Substitutions in a nanobody against a lipocalin-like protein

The target is a lipocalin-like domain-containing protein from Pseudomonadota.

Target sequence: MVSSPWVGRWQGPEGTYLEITGGPGTYSVTVQNLDGPRSFNAKAGTDTLVFERDGVLETIHAGSGPETGMKWLADKRDCLIVKTGEGYCRD

Starting nanobody, numbered sequentially along the chain: QVQLVESGGGLVQAGGSLRLSCAASGSISELVYAGWYRQAPGKQREVVATSLSGSPPRYADSVKGRFTISRDNDKNTVDLQMNNLKPEDTADYYCRAVILLPTGPFGDYWGQGTQVTVSS

Backbone model:
């Protein structure tokens, strides 16, 4: 289950972050990027969270820094990835 | 083993109404997300209305106030009530669902589509 270990803040480049609170099963996802912090309701599956942002259903899955497609995160190992170019890591 | 079947499309005069229905069949733990999308000839598929569990429904600006998405979790159906239809609403309409399966993973499914034609 993806829920409890993902709770907390994950760091992206240049002050961006993804923060996950709540659970089990239903979470709040806060994404800080150029548009300021925005929060979304999210639902948990086995290996993902899903939330809706600007009419698009987004997924979050675990992966490595290289899998983010972001060179700023290429040395990281413990990351959450929304899509190529949008990832957030611990350590 | 989840299937989505749309129904309710057809030909209607401008100003009229249609109700589209999408039925999900198979082994389903929860219908987590449902959406109606449309694709007009020569255009890209666009989102029309969506329903994520625990959130208010969302609508494309072009259909706000005219279309209403609703669900029946007992029947695993999601409907789109379309009122005050305009010729620009003419499109193939597709149901999408993200479903929590009894084994615990999400499945992401699309229906085959139903055609809506709005005549002037």
């Amino acid at each position: 289950m993806v829920s409890s270990p993902w709770v907390g803040r994950w760091q992206g480049p240049e002050g961006t972050y993804l923060e996950i609170t709540g659970g089990p099963g239903t979470y709040s996802v806060t994404v800080q990027n150029l548009d300021g912090p925005r929060s979304f309701n999210a639902k948990a599956g086995t290996d993902t969270l899903v939330f809706e942002r600007d009419g698009v259903l987004e997924t979050i899955h675990a992966g490595s820094g290289p899998e983010t497609g972001m060179k700023w995160l290429a040395d990281k190992r413990d990351c959450l990835i929304v899509k190529t170019g949008e990832g957030y890591c611990r350590d | 083993q989840v299937q989505l079947v749309e129904s309710g499309g057809g030909l209607v005069q401008a100003g009229g109404s249609l109700r589209l229905s999408c039925a999900a069949s198979g082994s389903i733990s929860e219908l987590v997300y449902a959406g109606w999308y449309r694709q007009a000839p020569g255009k890209q598929r666009e989102v029309v209305a969506t329903s994520l569990s625990g959130s208010p429904p969302r609508y494309a600006d072009s259909v706000k106030g005219r279309f209403t998405i609703s669900r029946d979790n007992d029947k695993n159906t999601v409907d789109l009530q379309m009122n005050n239809l305009k010729p620009e609403d003419t499109a193939d309409y597709y149901c999408r669902a993200v479903i929590l399966l009894p084994t615990g993973p999400f499945g992401d499914y699309w229906g085959q589509g139903t055609q809506v034609t709005v005549s002037s």

All structures and binding outcomes here are computed predictions, and none has been tested by experiment.

1. The takeaway for p.Tyr33Ile is that predicted binding deteriorates sharply from the starting design, our first baseline. In CDR1, the binder's Tyr33 rests against target Leu57, but with isoleucine the complex cannot be placed reliably. Both side chains can cover a leucine, so the broad, flat shape of the ring probably matters.

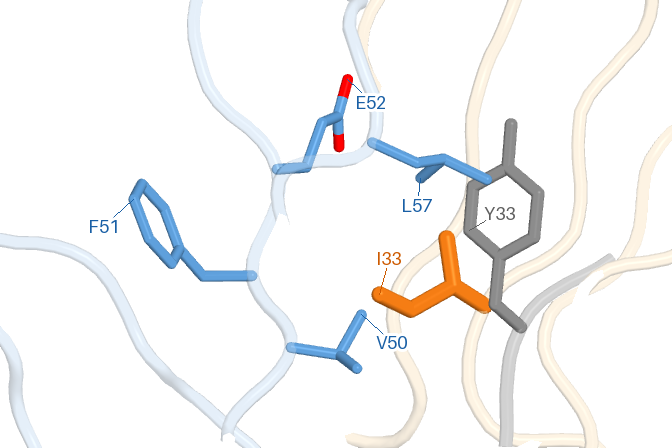
Binder p.Tyr33Ile beside target Val50, Phe51, Glu52 and Leu57, with the old side chain gray, the new one orange and target residues blue. In every panel, a dashed line is a polar contact in that particular model; the discussion ignores those that don't recur across predictions.

2. Given p.Pro105Tyr, the model expects improved binding. The CDR3 proline only grazes target Thr46, whereas tyrosine lies against both Thr46 and Asp47. The larger side chain plausibly covers more of this target loop. This design becomes the baseline.

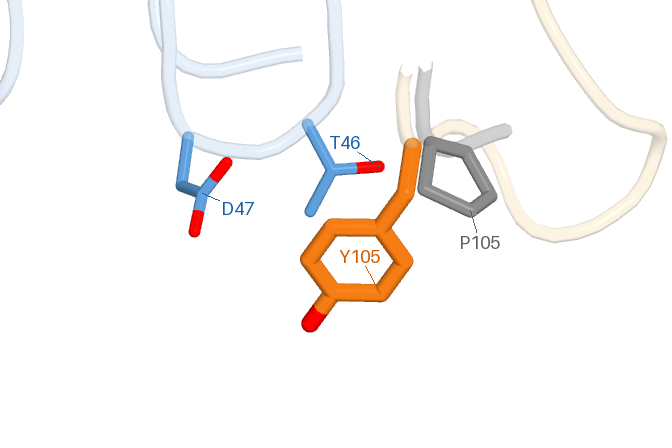
Binder p.Pro105Tyr beside target Thr46 and Asp47.

3. Carrying p.Leu52Ile + p.Phe106Tyr, the modelled complex appears far less stable than the baseline. In CDR2, Ile52 meets target Glu52 and Gly55, while in CDR3, Tyr106 keeps target Gly45 and Val50 but loses Ala44. The nanobody shifts toward target Gly55 and Val56, breaking the salt bridge from its Glu30 to target Lys43 and the hydrogen bond from its Thr50 to target Glu52. Either substitution could be responsible.

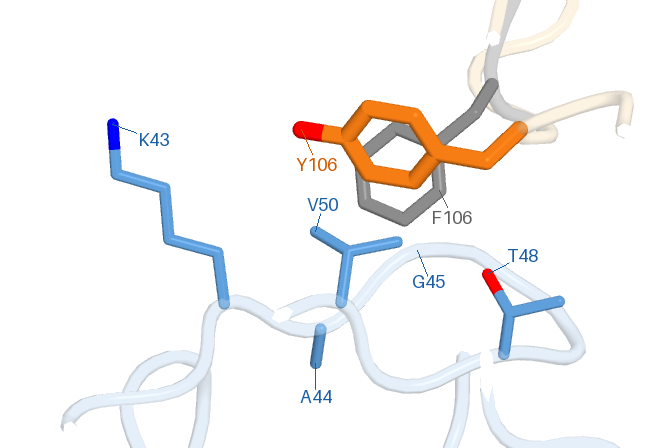
Binder p.Phe106Tyr beside target Lys43, Ala44, Gly45, Thr48 and Val50.

4. After p.Leu52Arg + p.Ser55Asp + p.Thr103Ile, predicted binding is greatly reduced. No dependable pose emerges. In the baseline, the binder's Ser55 hydrogen-bonds to target Asn41, while its Leu52 and Thr103 make only glancing contacts. Two new charges in CDR2 may be hard to accommodate, but the three effects cannot be separated.

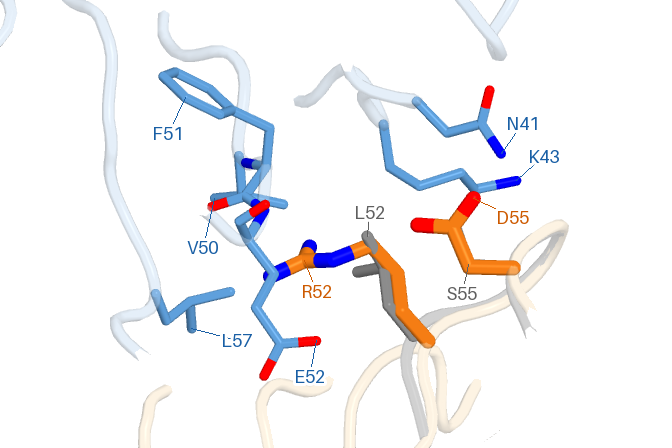
Binder p.Leu52Arg + p.Ser55Asp, overlaid on the baseline pose near target Asn41, Lys43, Phe51 and Glu52.

5. With p.Arg96Met, the predicted interaction suffers badly. Arg96, at the base of CDR3, just brushes target Leu57, and methionine makes no consistent contact. The binder's Tyr33 even gains a hydrogen bond to target Glu52, and its Arg58 reaches target Asp54. These contacts do not explain the loss; the arginine may help support the binder's own loop.

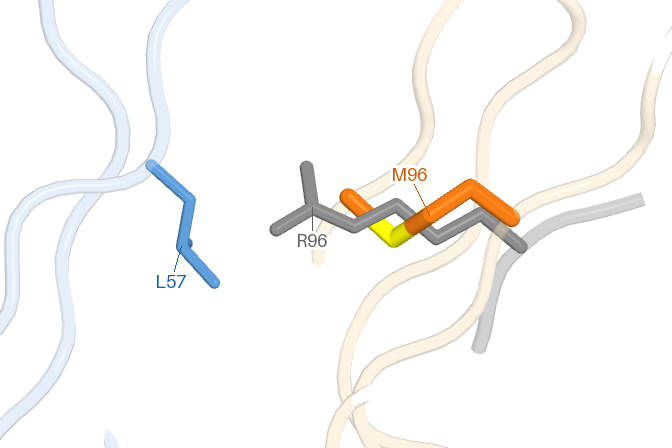
Binder p.Arg96Met beside target Leu57.

6. For p.Ser55Arg + p.Leu100Tyr, the takeaway is a steep fall in predicted binding. The model finds no convincing arrangement. Arginine replaces the small CDR2 serine that bonds to target Asn41, and tyrosine replaces a CDR3 leucine that skims target Met1, Ala44 and Gly45. Added bulk at either site might crowd the interface.

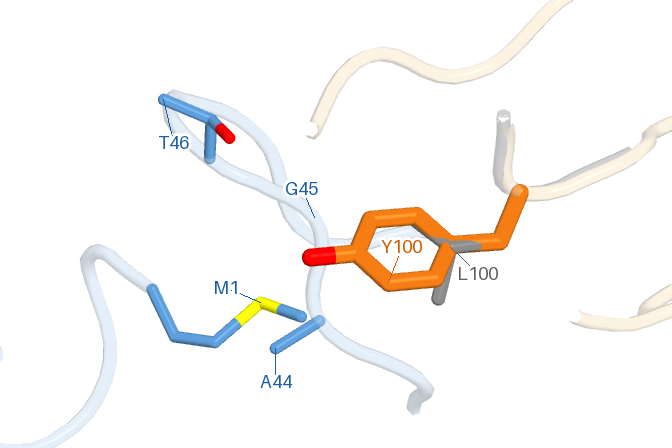
Binder p.Leu100Tyr, overlaid on the baseline pose near target Met1, Ala44, Gly45 and Thr46.

7. Given p.Glu30Trp + p.Leu52Asp + p.Phe106Arg, the model expects much diminished binding. It cannot settle on a pose. Tryptophan in CDR1 cannot form the salt bridge to target Lys43, aspartate brings a like charge near target Glu52, and arginine replaces a ring lying on nonpolar target Ala44 and Val50. Each is a plausible liability, though none is isolated.

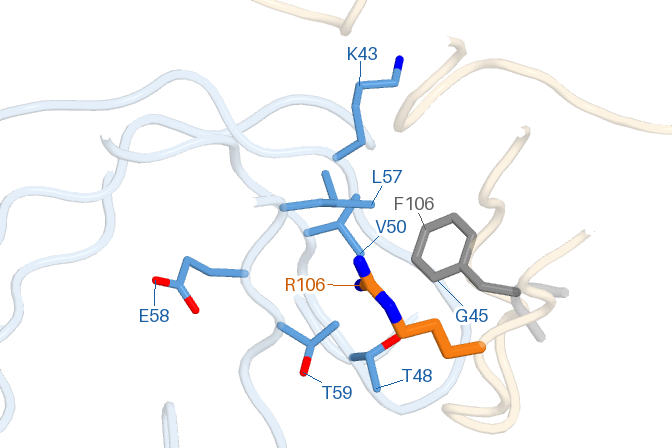
Binder p.Phe106Arg, overlaid on the baseline pose near target Lys43, Gly45, Val50 and Leu57.

8. Carrying p.Leu52Tyr, the modelled complex appears less stable than the baseline. Unlike the loosely touching leucine, tyrosine presses against target Phe51, Glu52 and Leu57 and hydrogen-bonds to the Asn41 backbone. However, the binder loses its hydrogen bonds from Gly54 and Ser55 to target Asn41, and from Thr50 to target Glu52. Accommodating the hydroxyl may displace CDR2, costing more than the new contacts return.

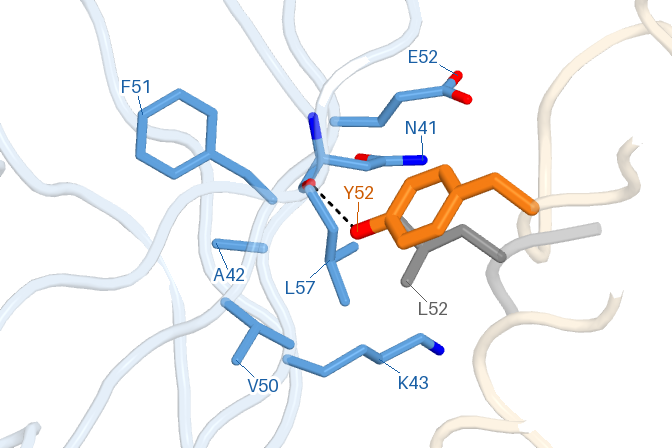
Binder p.Leu52Tyr beside target Asn41, Phe51, Glu52 and Leu57.

9. After p.Ser53Met + p.Thr103Ser + p.Phe106Pro, predicted binding drops severely. The docking geometry becomes uncertain. In the baseline, the binder's Ser53 and Thr103 only graze target Lys43 and Thr46, respectively, while its Phe106 covers target Ala44, Gly45 and Val50. Losing that ring to a backbone-constraining proline is a likely cause, though unproven.

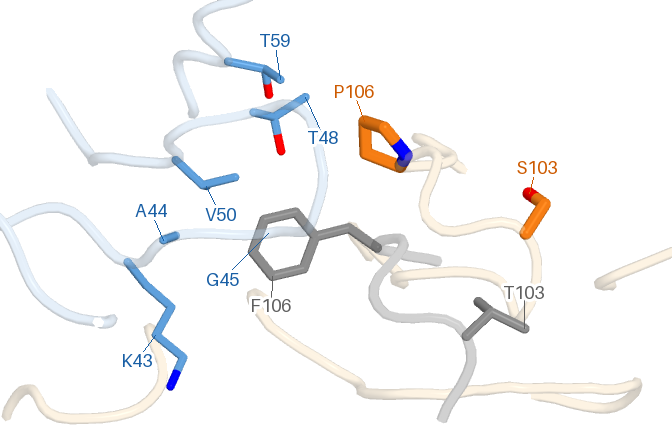
Binder p.Thr103Ser + p.Phe106Pro near target Lys43, Ala44, Gly45 and Val50.

10. With p.Tyr33Asp + p.Leu52Ile + p.Ser53Ala, the predicted interaction suffers heavily. No reliable complex forms in the model. Aspartate replaces the ring on target Leu57 with a charge poorly suited to a hydrophobic neighbor. That echoes design 1, although the two lightly contacting CDR2 positions could also contribute.

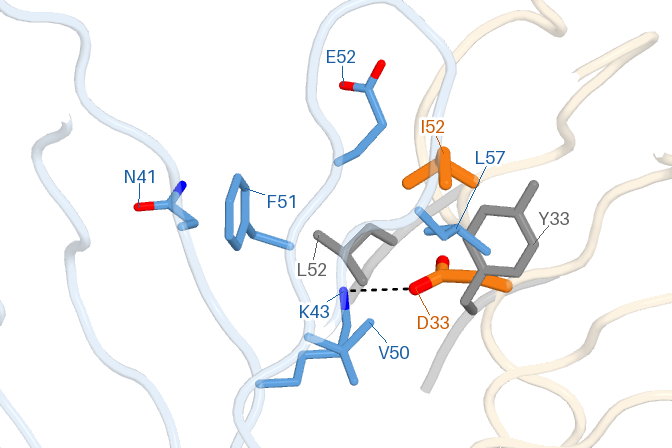
Binder p.Tyr33Asp + p.Leu52Ile near target Asn41, Phe51, Glu52 and Leu57.

11. The takeaway for p.Leu52Phe + p.Arg58His is that predicted binding improves. Phe52 spreads across two stretches of target strand, Asn41 to Lys43 and Val50 to Glu52, and reaches Leu57. Unlike with tyrosine, the neighboring CDR2 hydrogen bonds survive, suggesting that a ring without a hydroxyl fits here. Also in CDR2, His58 trades arginine's contact with target Glu52 for Asp54 and Gly55, while the binder's Tyr33 picks up target Glu52. The pair shares the credit and enters the baseline.

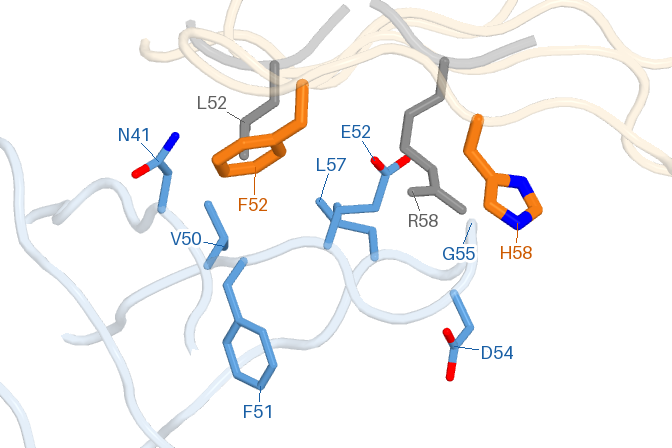
Binder p.Leu52Phe + p.Arg58His beside target Asn41, Phe51, Glu52, Asp54, Gly55 and Leu57.

12. Given p.Gly104Ala, the model expects essentially unaltered binding. This CDR3 position hydrogen-bonds to target Thr46 through its backbone, which alanine does equally well. The binder's Tyr33 slips off target Glu52 at no evident cost. The methyl group seems tolerated, but the baseline keeps glycine.

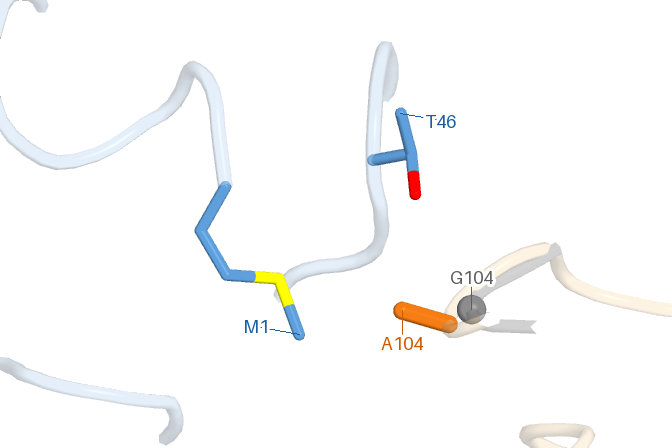
Binder p.Gly104Ala beside target Met1 and Thr46.

13. Carrying p.Tyr33Phe + p.Gly104Ser + p.Tyr105Asp, the modelled complex appears more stable than the baseline. Phe33 retains the ring contacts with target Glu52 and Leu57. Ser104 keeps the backbone bonds to target Thr46 and adds contact with Met1. Asp105 replaces tyrosine's packing on target Thr46 with a hydrogen bond, a natural pairing of carboxylate and threonine. All three are carried forward, though this design alone cannot apportion the gain.

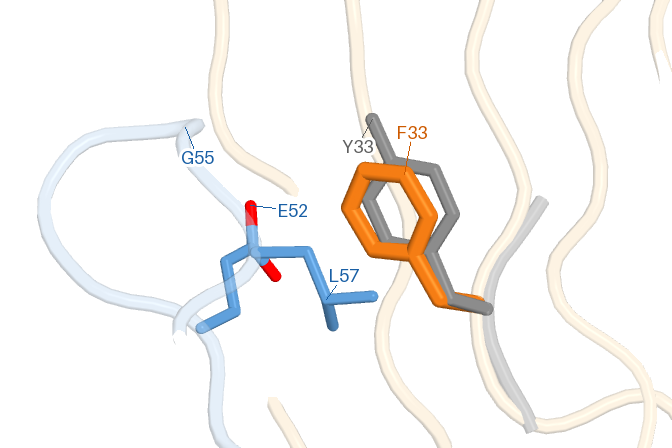
Binder p.Tyr33Phe beside target Glu52, Gly55 and Leu57.

14. After p.Phe33Gly + p.Phe52Asn + p.Ser53Thr, predicted binding is drastically reduced. The model offers no trustworthy pose. Both binder rings that meet target Glu52 and Leu57 are gone, and neither glycine nor a small polar amide offers comparable surface. That probably outweighs the modest change at binder position 53, which scarcely reaches target Asn41 and Lys43.

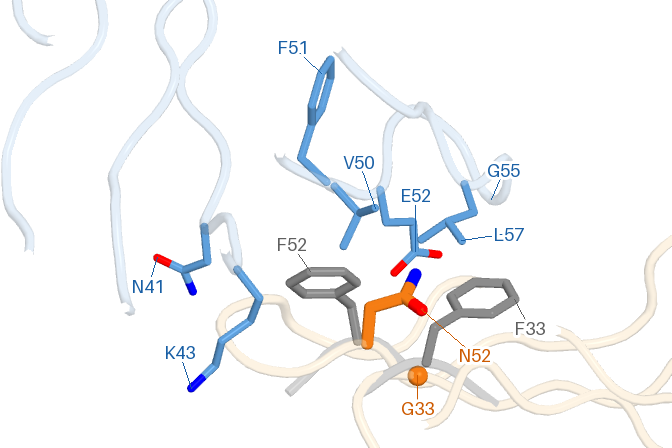
Binder p.Phe33Gly + p.Phe52Asn, overlaid on the baseline pose near target Asn41, Phe51, Glu52 and Leu57.

15. With p.Phe33Tyr, the predicted interaction suffers. This reversal isolates one part of design 13 and shows that phenylalanine is preferred in this baseline. Both rings contact target Glu52 and Leu57, so the contacts do not explain why. Partly burying a hydroxyl may carry a cost.

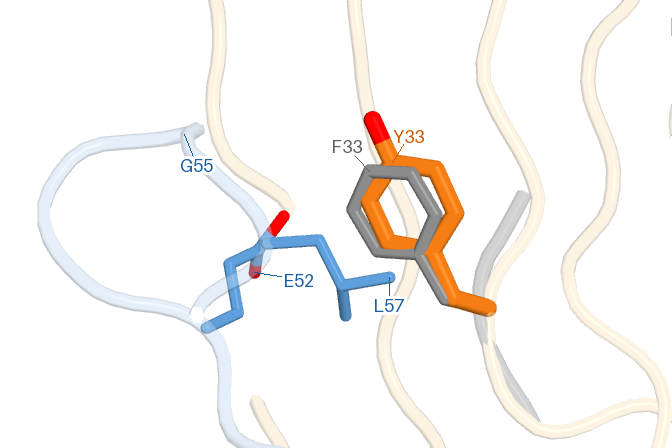
Binder p.Phe33Tyr beside target Glu52, Gly55 and Leu57.

16. For p.Thr103Ser, the takeaway is that predicted binding holds steady. Either CDR3 residue only brushes target Thr46, so threonine's methyl group seems to add little. This also makes the substitution an unlikely culprit in design 9. The baseline retains threonine.

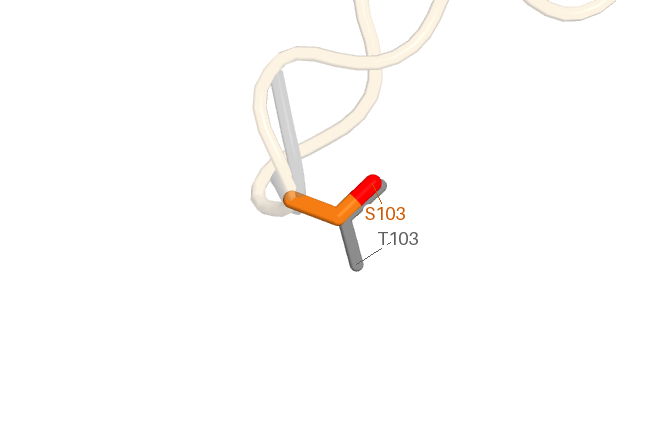
Binder p.Thr103Ser, with no target residue close enough to be drawn.

17. Given p.Phe33Gly, the model expects greatly diminished binding. Glycine loses target Glu52 and hardly reaches Leu57. The effect spreads: the binder's Phe52 leaves target Asn41 and Ala42, and its Glu30 lies less closely against target Lys43. The ring at 33 therefore seems to help seat its neighbors as well as covering the target.

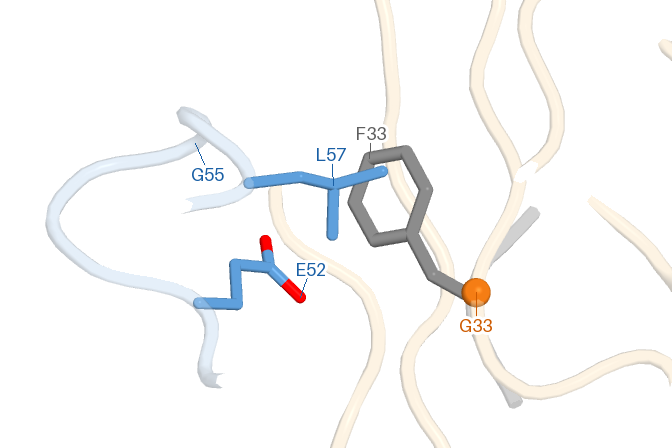
Binder p.Phe33Gly beside target Glu52, Gly55 and Leu57.

18. Carrying p.Phe33Tyr + p.His58Arg, the modelled complex appears less stable than the baseline. Tyr33 keeps target Leu57 but loses Glu52, and Arg58 keeps target Asp54 but loses Gly55. Since tyrosine alone already lowers predicted binding, this design does not establish that histidine is better than arginine.

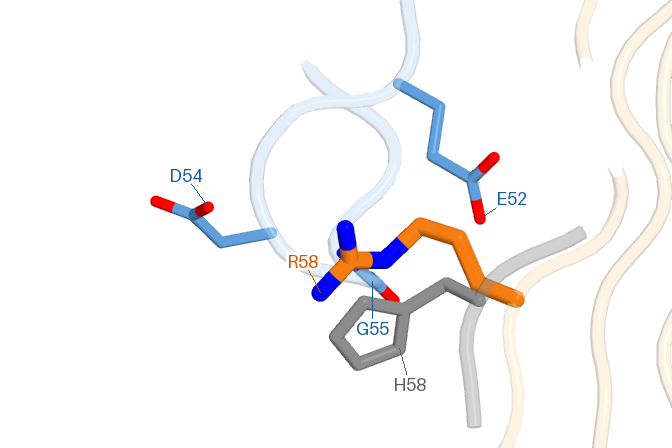
Binder p.His58Arg beside target Glu52, Asp54 and Gly55.

19. After p.Phe33His + p.Phe52Ser + p.Phe106His, predicted binding is sharply reduced. No credible pose remains. The three binder phenylalanines together cover the target strands around Lys43, Val50 and Leu57. Histidine is aromatic but smaller and more polar, and serine is smaller still, so the combined loss of hydrophobic surface is the likely explanation.

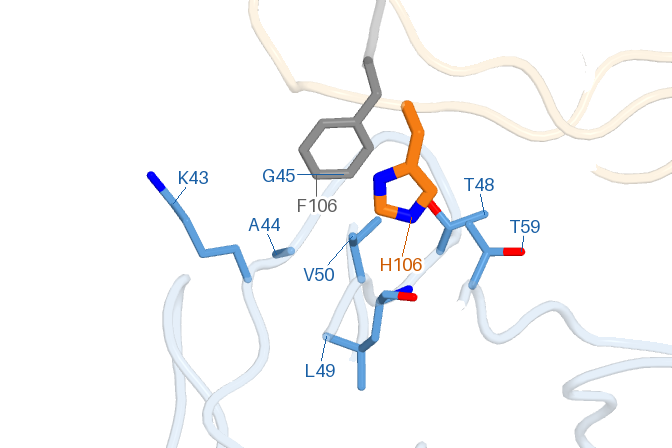
Binder p.Phe106His beside target Lys43, Ala44, Gly45 and Val50.

The best overall is design 13, which carries p.Tyr33Phe + p.Leu52Phe + p.Arg58His + p.Gly104Ser + p.Pro105Asp relative to the start. Its interface is modelled with confidence, and its predicted binding is far better than the starting nanobody's.

Final sequence: QVQLVESGGGLVQAGGSLRLSCAASGSISELVFAGWYRQAPGKQREVVATSFSGSPPHYADSVKGRFTISRDNDKNTVDLQMNNLKPEDTADYYCRAVILLPTSDFGDYWGQGTQVTVSS

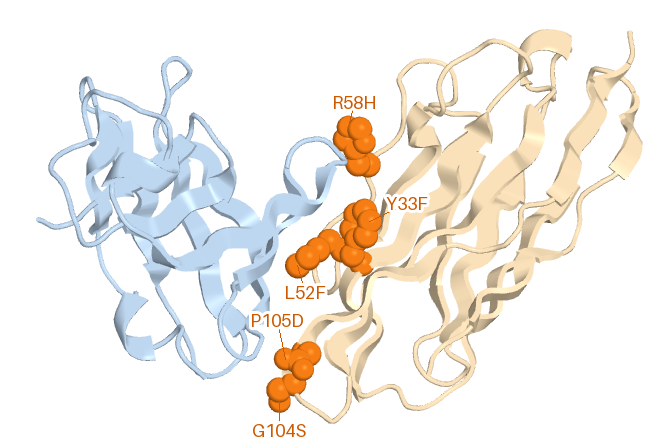
The whole final complex, with the target pale blue, the binder pale orange and side chains that differ from the start as orange spheres.

The predictions favor a binder that lays hydrophobic rings across this target's strands: Phe33 on target Glu52 and Leu57, Phe52 between target Asn41 and Leu57, and Phe106 on target Lys43 to Gly45 and Val50. The evidence is most direct at binder position 33, while 106 is only ever changed alongside other positions.

Around these rings, the favored design keeps polar partners: binder Glu30 for target Lys43, Thr50 for target Glu52, and Gly54 and Ser55 for target Asn41. Target Thr46 takes backbone hydrogen bonds from a small residue at binder position 104, and accepts either a packing tyrosine or a hydrogen-bonding aspartate at 105. Binder position 103 tolerates serine or threonine.

The predictions argue against removing the ring at binder position 33, using tyrosine in place of phenylalanine at 33 or 52, and replacing Arg96 with methionine. They also disfavor designs that put charged or small polar residues at the ring positions, or that gain contacts at the expense of the CDR2 hydrogen bonds.